Design review: an antibody Fv against small nuclear ribonucleoprotein G

The starting design is an antibody Fv modelled with both variable domains against small nuclear ribonucleoprotein G from Boreoeutheria, a subunit of the spliceosomal Sm ring. Every structure and outcome here is a computed view of the interface, and none is a laboratory measurement.

Target sequence: MSKAHPPELKKFMDKKLSLKLNGGRHVQGILRGFDPFMNLVIDECVEMANSGQQNNIGMVVIRGNSIIMLEALERV

Starting design: VH: QVQLVQSGAEVKKPGASVKVSCKASGYSLKISYINWVRQAPGQGLEWMGEIFFVLGSPYYDEKFQGRVTMTRDTSISTAYMELSRLRSDDTAVYYCAREKGGNGDGYAYWGQGTTVTVSS VL: DIQMTQSPSFLSASVGDRVTITCRASQSIEDYLAWYQQKPEKAPKRLIYKASTLQSGVPSRFSGSGSGTEFTLTISSLQPEDFATYYCQQAIGLPYTFGQGTKLEIK

Structure prediction before any mutation:
């Protein structure tokens, strides 16, 4: 079974997402691409610190195995 | 002005390998998927695979799995397609094409094509 | 894999004619369909994407319609430069696949 692009991720392209990651980390940003292993490229990425502080971290790669939850912040 | 410029024509013997390059200018490939499509003489278009440029993650059509390798060099904005163990029915024009984002719009930008001839 | 079938495979028409080319998918591709024009010894040129959106710079005599499994490309008044081969492509799922092509020739 090949790891093809999940159809639901294609619908999220160029949409702002909220991601819950391992270790209680939360980030938000714009989906720019993904691979068959759900590694994501997130642009304009902001990390939501536990203190409420928001840290701009730019364009980042989020490893698929680090993602606990993914939610669109815009209509798809 | 976006351009995709491919390497020149190749003549190969059966059993050899060929590596075609596709260099972009005038646009960042960071969020692009570079797709490879071939066309045998008098035939239609055949999709071979793609590579997500920033991640270097390829996906191949099963027909080519085991014979094709797609790579890229981010420092020179260039993608590569290598096809090994060539046979006469690999004779074709090989195109690279840019898929903007992964949004399902197909390809606005195509390379000029690279003719690969496999003959004994 | 999703099969794309074009009809007709060959079409002969005169300048000024209205031409319709059909593309059918073996399963729903929603609106993830592109149309390409290819002239001899040239790379394909995208005409339409997302089934009905006209590529910038493409004459308005070209239009696309359809969703799901049935799609059409229409040329409202054929011009001499429109004689070419036309391909549809689904871009919903990997591997992407093309129709077999429709060759449009002058009558």

Binder residues are labelled heavy or light, and numbering is sequential along each chain. The heavy chain covers a largely strand-built face: heavy K30 and I31 lie against target M59, heavy F52 rests on target G33, F34 and V41, and heavy Y33 hydrogen-bonds to the backbone of target F34. Heavy G102, light Y32 and light Y96 gather around K10 in a target helix, while light E30 forms a salt bridge with target K11. Each variant is made from, and compared with, the best design so far, called the incumbent.

1. The binder is changed by light I92M, at a CDR-L3 isoleucine that only grazes target K10. What follows for predicted binding is no net effect, and the incumbent stays. Methionine makes the same marginal contact, while heavy Y33 and Y59 stop packing against target H5 and S2, respectively. Exchanging one hydrophobic side chain for another probably matters little with so slight a contact.

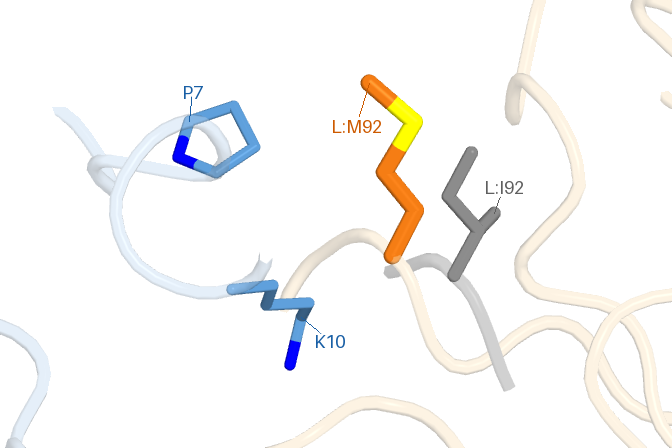
Light I92M beside target P7 and K10, with the old side chain in gray, the new one in orange and target residues in blue. Dashes in these pictures mark polar contacts in a single prediction; only those that persist from model to model count as bonds in the text.

2. This variant combines heavy Y33L, F52I and G101W. The tyrosine touches target H5 and bonds to the target F34 backbone, the phenylalanine covers target G33, F34 and V41, and the glycine brushes target M13 and R32. Benchmarked against the incumbent, the variant ranks lower for predicted binding and is dropped. It has no reliable modelled placement, so its contacts cannot be read. Losing two aromatic rings or adding a bulky tryptophan could each be responsible.

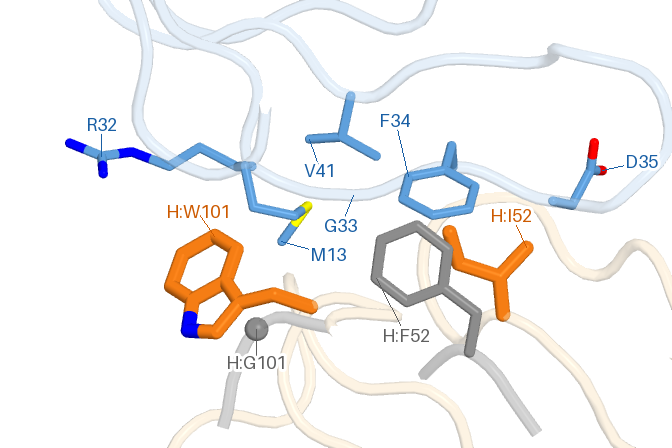
Heavy F52I and G101W with target M13, R32, G33, F34, D35 and V41.

3. Heavy G102A, light Y32S and light Y96S all alter partners of target K10: the glycine bonds to it through its backbone, light Y32 lies against it, and light Y96 hydrogen-bonds to it. In silico, the variant's affinity declines relative to the incumbent, which is kept. The complex cannot be positioned with confidence. Two short serines may leave the lysine poorly enclosed, though the alanine could also contribute.

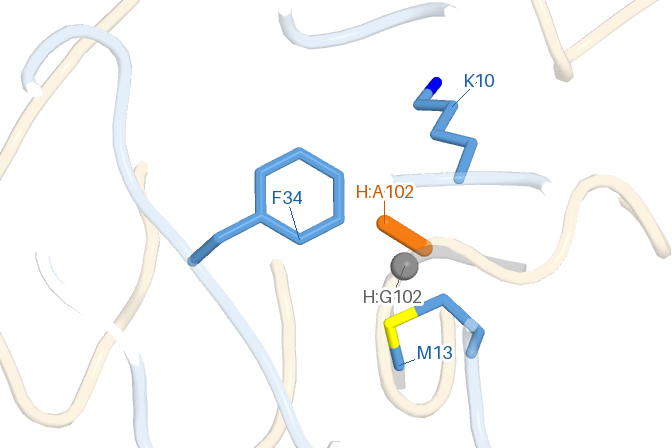
Heavy G102A with target K10, M13 and F34.

4. The mutation is heavy I31F, at a CDR-H1 isoleucine resting on target R32 and M59. What follows for predicted binding is a large enhancement, and the variant becomes the incumbent. Phenylalanine keeps both contacts and also reaches target V41, probably covering this largely nonpolar surface more fully. Heavy Y33 and light L94 stop packing against target H5, as does heavy Y59 against target S2, which suggests that this N-terminal packing is dispensable.

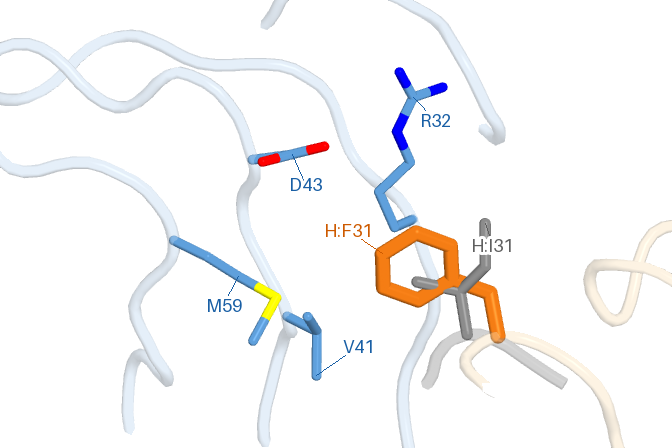
Heavy I31F with target R32, V41, D43 and M59.

5. Light Y32F removes the hydroxyl from a CDR-L1 ring that lies against target K10. Benchmarked against the incumbent, the variant ranks about equally for predicted binding and is not adopted. The phenylalanine contacts both target K10 and K11. The ring appears to do the work here, with the hydroxyl contributing little.

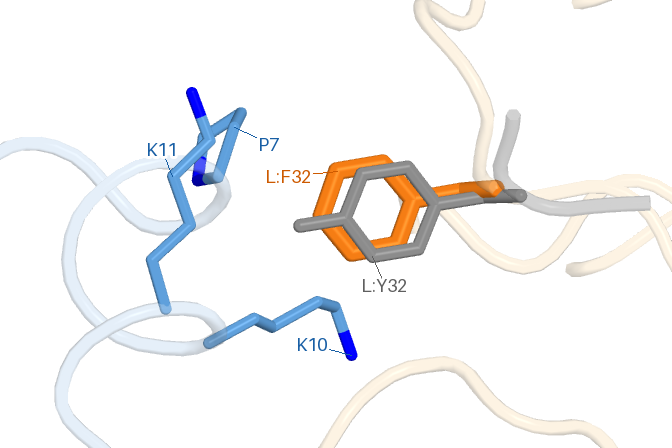
Light Y32F with target P7, K10 and K11.

6. Heavy F52S puts serine in place of the CDR-H2 ring covering target G33, F34 and V41. In silico, affinity declines sharply relative to the incumbent, so the phenylalanine stays. No dependable binding arrangement emerges. As a single mutation, this ties the loss to heavy position 52. Target G33 has no side chain and probably offers a flat seat for a ring, which a small polar residue cannot fill.

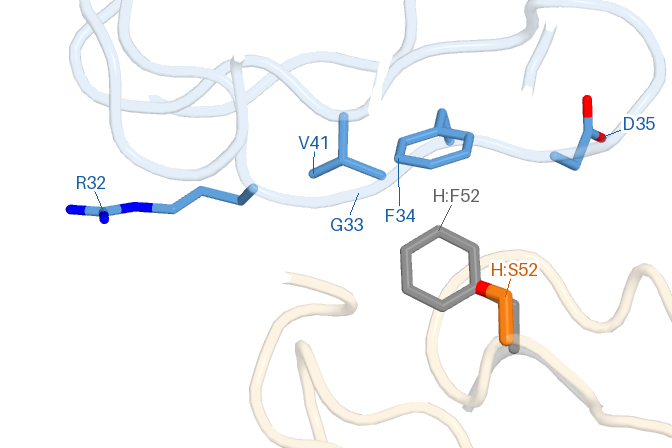
Heavy F52S with target R32, G33, F34, D35 and V41.

7. The binder is changed by heavy K30R, light Y32F and light P95T. The lysine touches target M59, the tyrosine touches target K10, and the proline has no consistent target contact. What follows for predicted binding is enhancement, and all three mutations enter the incumbent. Arginine stays on target M59, phenylalanine spans target P7, K10 and K11, and threonine still makes no lasting contact. Target K10 trades its bonds to heavy E99 and G102 for hydrogen bonds to the backbone of light A91 and G93. Heavy N103 gains contact with target M13, and heavy L55 leaves target V61. Since light Y32F alone is neutral, one plausible reading is that replacing the proline lets CDR-L3 settle around the lysine, but no variant isolates that effect.

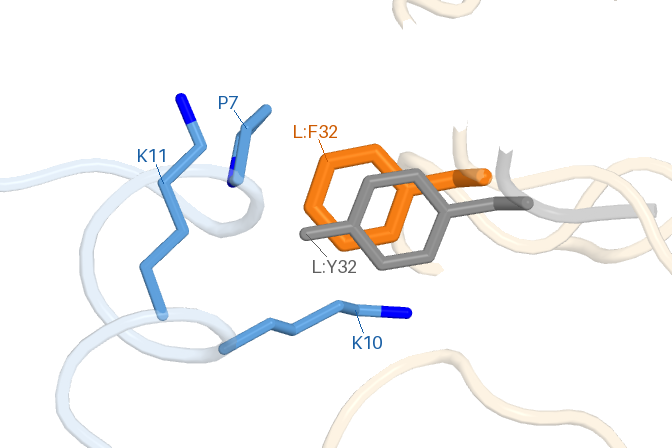
Light Y32F, one of this variant's mutations, with target P7, K10 and K11.

8. Heavy G102D is paired with light F32Y. The glycine only skims target K10, M13 and F34, while the phenylalanine lies across target P7, K10 and K11. Benchmarked against the incumbent, the variant ranks far lower for predicted binding and is set aside. Aspartate forms a salt bridge with target K10 and presses against target F34, and tyrosine retains only target K10. The two rings score alike in variant 5, so suspicion falls on the aspartate, without proof. Stripping water from a carboxylate beside a nonpolar residue can cost more than a salt bridge returns.

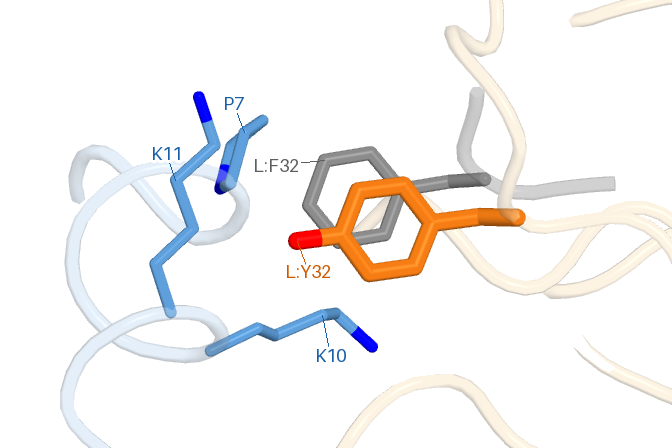
Light F32Y with target P7, K10 and K11.

9. Heavy Y33R replaces the tyrosine that hydrogen-bonds to the backbone of target F34. In silico, affinity declines relative to the incumbent, and the tyrosine is kept. Arginine preserves that bond and packs against target F34, but brings its positive charge close to target K10, which loses its bond to light G93. Charge repulsion is a likely cost. Gains elsewhere, including a salt bridge from heavy K100 to target D14, do not make up the difference.

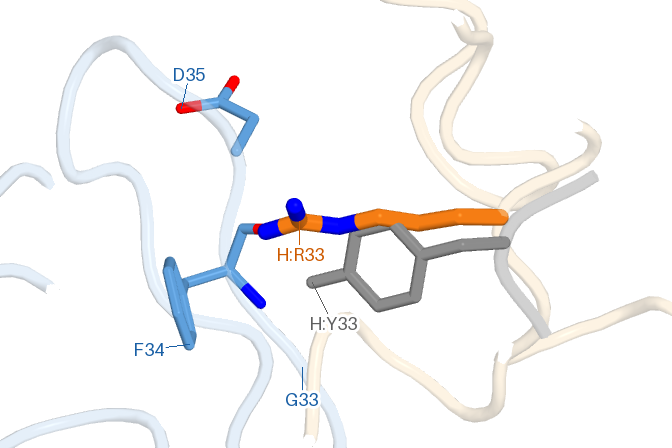
Heavy Y33R with target G33, F34 and D35.

10. The mutations are heavy R30K and G101S, at an arginine lying on target M59 and a glycine just within reach of target M13 and R32. What follows for predicted binding is enhancement, and both are carried forward. The restored lysine keeps the target M59 contact, and serine brushes target M13 and D14. These contacts do not explain the gain. Serine may restrain the flexible CDR-H3 loop, but neither mutation is tested alone.

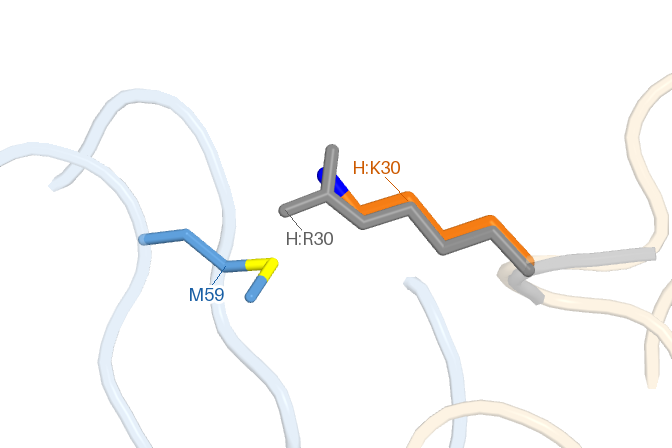
Heavy R30K with target M59.

11. This variant carries heavy Y33F, light E30D and light I92Y. In the incumbent, these positions respectively bond to the target F34 backbone, pair with target K11 and rest on target P7. Benchmarked against it, the variant ranks far lower for predicted binding and is discarded. Aspartate keeps the salt bridge and the new tyrosine still meets target P7, although light F32 loses its contact with that proline. Heavy F33, lacking a hydroxyl, merely grazes target F34. The missing hydrogen bond is a likely cause, with crowding near target P7 also possible.

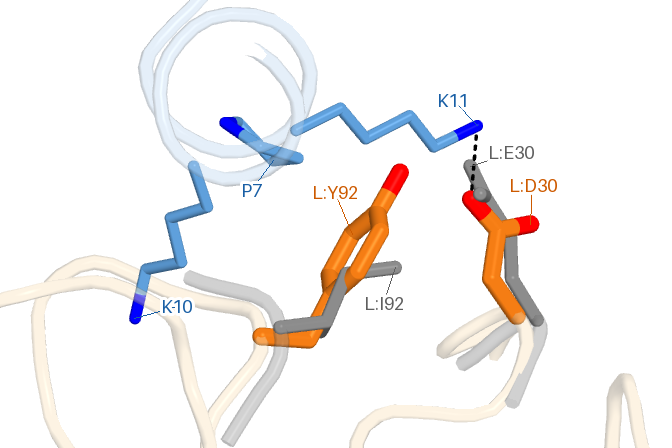
Light I92Y and E30D with target P7, K10 and K11.

12. Heavy Y33V and light I92V shorten the residues that bond to the target F34 backbone and touch target P7, respectively. In silico, affinity falls steeply relative to the incumbent, which stands. Light V92 still reaches target P7, but heavy V33 has no persistent contact. Target K10 exchanges its bond to light G93 for one to heavy G102, and light L94 gives up target P6 for target K3. As in variant 11, loss of the heavy Y33 hydrogen bond is the simplest explanation, though it is not isolated.

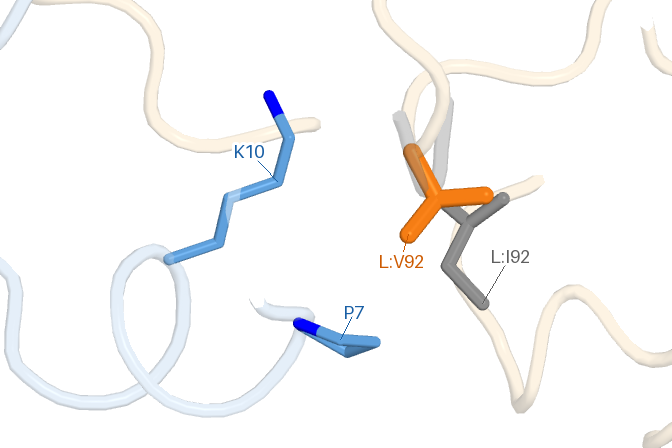
Light I92V with target P7 and K10.

13. The binder is changed by heavy F31P, heavy G102Y and light G93L. The phenylalanine covers target R32, V41 and M59, heavy G102 skims target K10, M13 and F34, and the light G93 backbone bonds to target K10. What follows for predicted binding is severe impairment, and none is retained. Proline holds only target R32, and neighbouring heavy K30 loses target M59. Tyrosine packs against the residues that the glycine skimmed, leucine keeps the backbone bond, and heavy S101 gains a hydrogen bond to target D14. Reduced coverage of target V41 and M59 probably outweighs the additions, although replacing either glycine could also strain its loop.

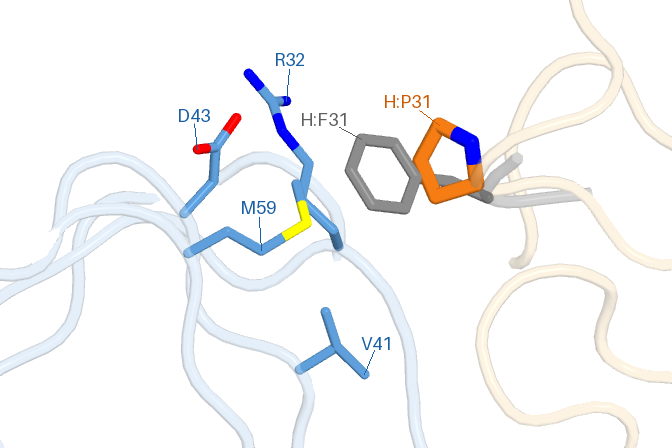
Heavy F31P with target R32, V41, D43 and M59.

14. Light F32L substitutes an aliphatic side chain for the ring spanning target P7, K10 and K11. Benchmarked against the incumbent, the variant ranks lower for predicted binding and is not kept. Leucine makes only glancing contact with target K10, which also loses its bond to light G93. Hydrophobicity alone seems insufficient, since phenylalanine and tyrosine both offer this helix a broad face that leucine lacks.

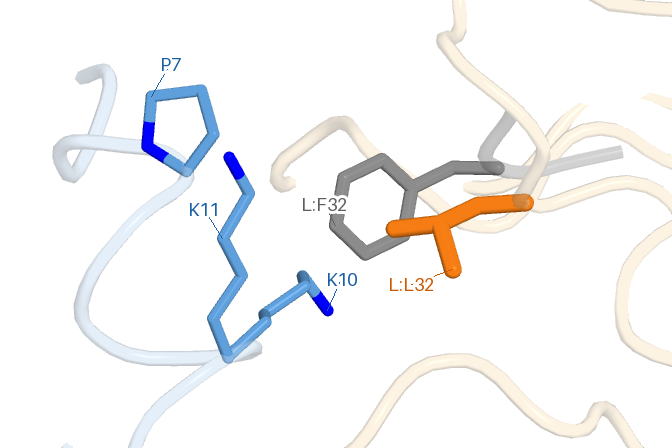
Light F32L with target P7, K10 and K11.

15. Heavy P58W is combined with light F32N and L94M. The proline grazes target P36, the phenylalanine covers target P7, K10 and K11, and the leucine sits against target P6 and P36. In silico, affinity declines greatly relative to the incumbent, which remains. Tryptophan adds no real contact, asparagine has no stable partner, and methionine leaves both prolines for target A4. Light I92 and Y96 now pack against target K10, but its bond to light G93 is lost. Removal of the ring probably contributes, as in variant 14, and the other mutations may add to the loss.

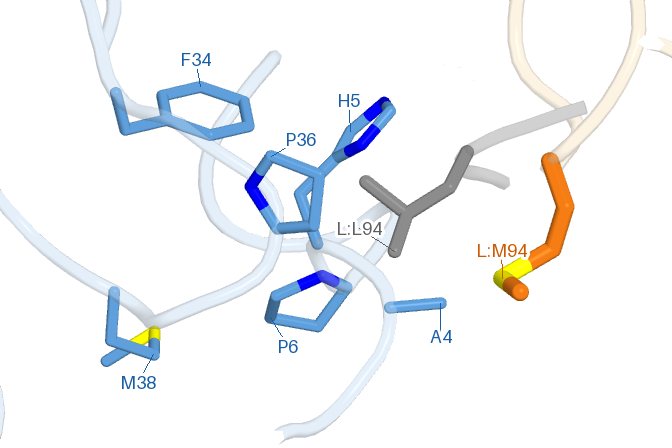
Light L94M with target A4, H5, P6, F34, P36 and M38.

The best design overall is variant 10, which differs from the start by heavy I31F and G101S and light Y32F and P95T. Its predicted binding ranks far above that of the starting design, and its interface is modelled with confidence.

Final design: VH: QVQLVQSGAEVKKPGASVKVSCKASGYSLKFSYINWVRQAPGQGLEWMGEIFFVLGSPYYDEKFQGRVTMTRDTSISTAYMELSRLRSDDTAVYYCAREKSGNGDGYAYWGQGTTVTVSS VL: DIQMTQSPSFLSASVGDRVTITCRASQSIEDFLAWYQQKPEKAPKRLIYKASTLQSGVPSRFSGSGSGTEFTLTISSLQPEDFATYYCQQAIGLTYTFGQGTKLEIK

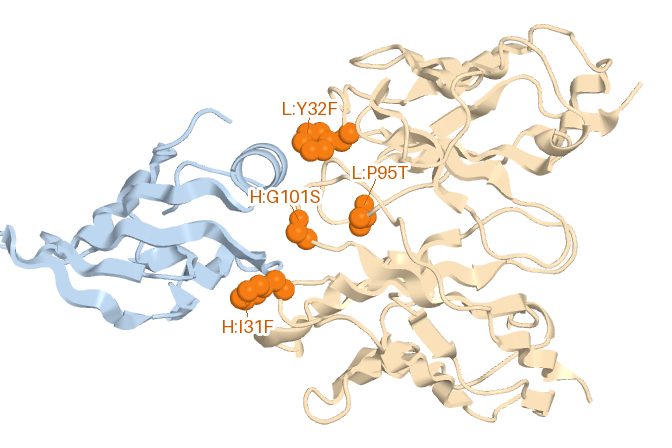
The whole final complex, with the target in pale blue, the binder in pale orange and side chains that differ from the start as orange spheres.

On the target's strand face, the predictions favor aromatic side chains. Phenylalanine at heavy 31 covers target R32, V41 and M59, and phenylalanine at heavy 52 covers target G33, F34 and V41, each supported by a single mutation. Heavy 33 does best as tyrosine, apparently because it bonds to the target F34 backbone without bringing a charge.

At the target helix, the predictions favor an aromatic ring at light 32, lying against target P7, K10 and K11. The best design also offers target K10 neutral hydrogen-bond partners in light Y96 and the backbone of light A91 and G93. It pairs light E30 with target K11 and sets light L94 against target P6 and P36. These supporting residues, like light T95 and heavy S101, are reasonable to keep, although their separate value is untested.

The predictions argue against replacing the interface rings with smaller side chains or placing positive charge near target K10. More tentatively, they favor leaving heavy 102 as glycine: every variant that alters it ranks lower, even with an added salt bridge or extra packing, though each also carries other mutations.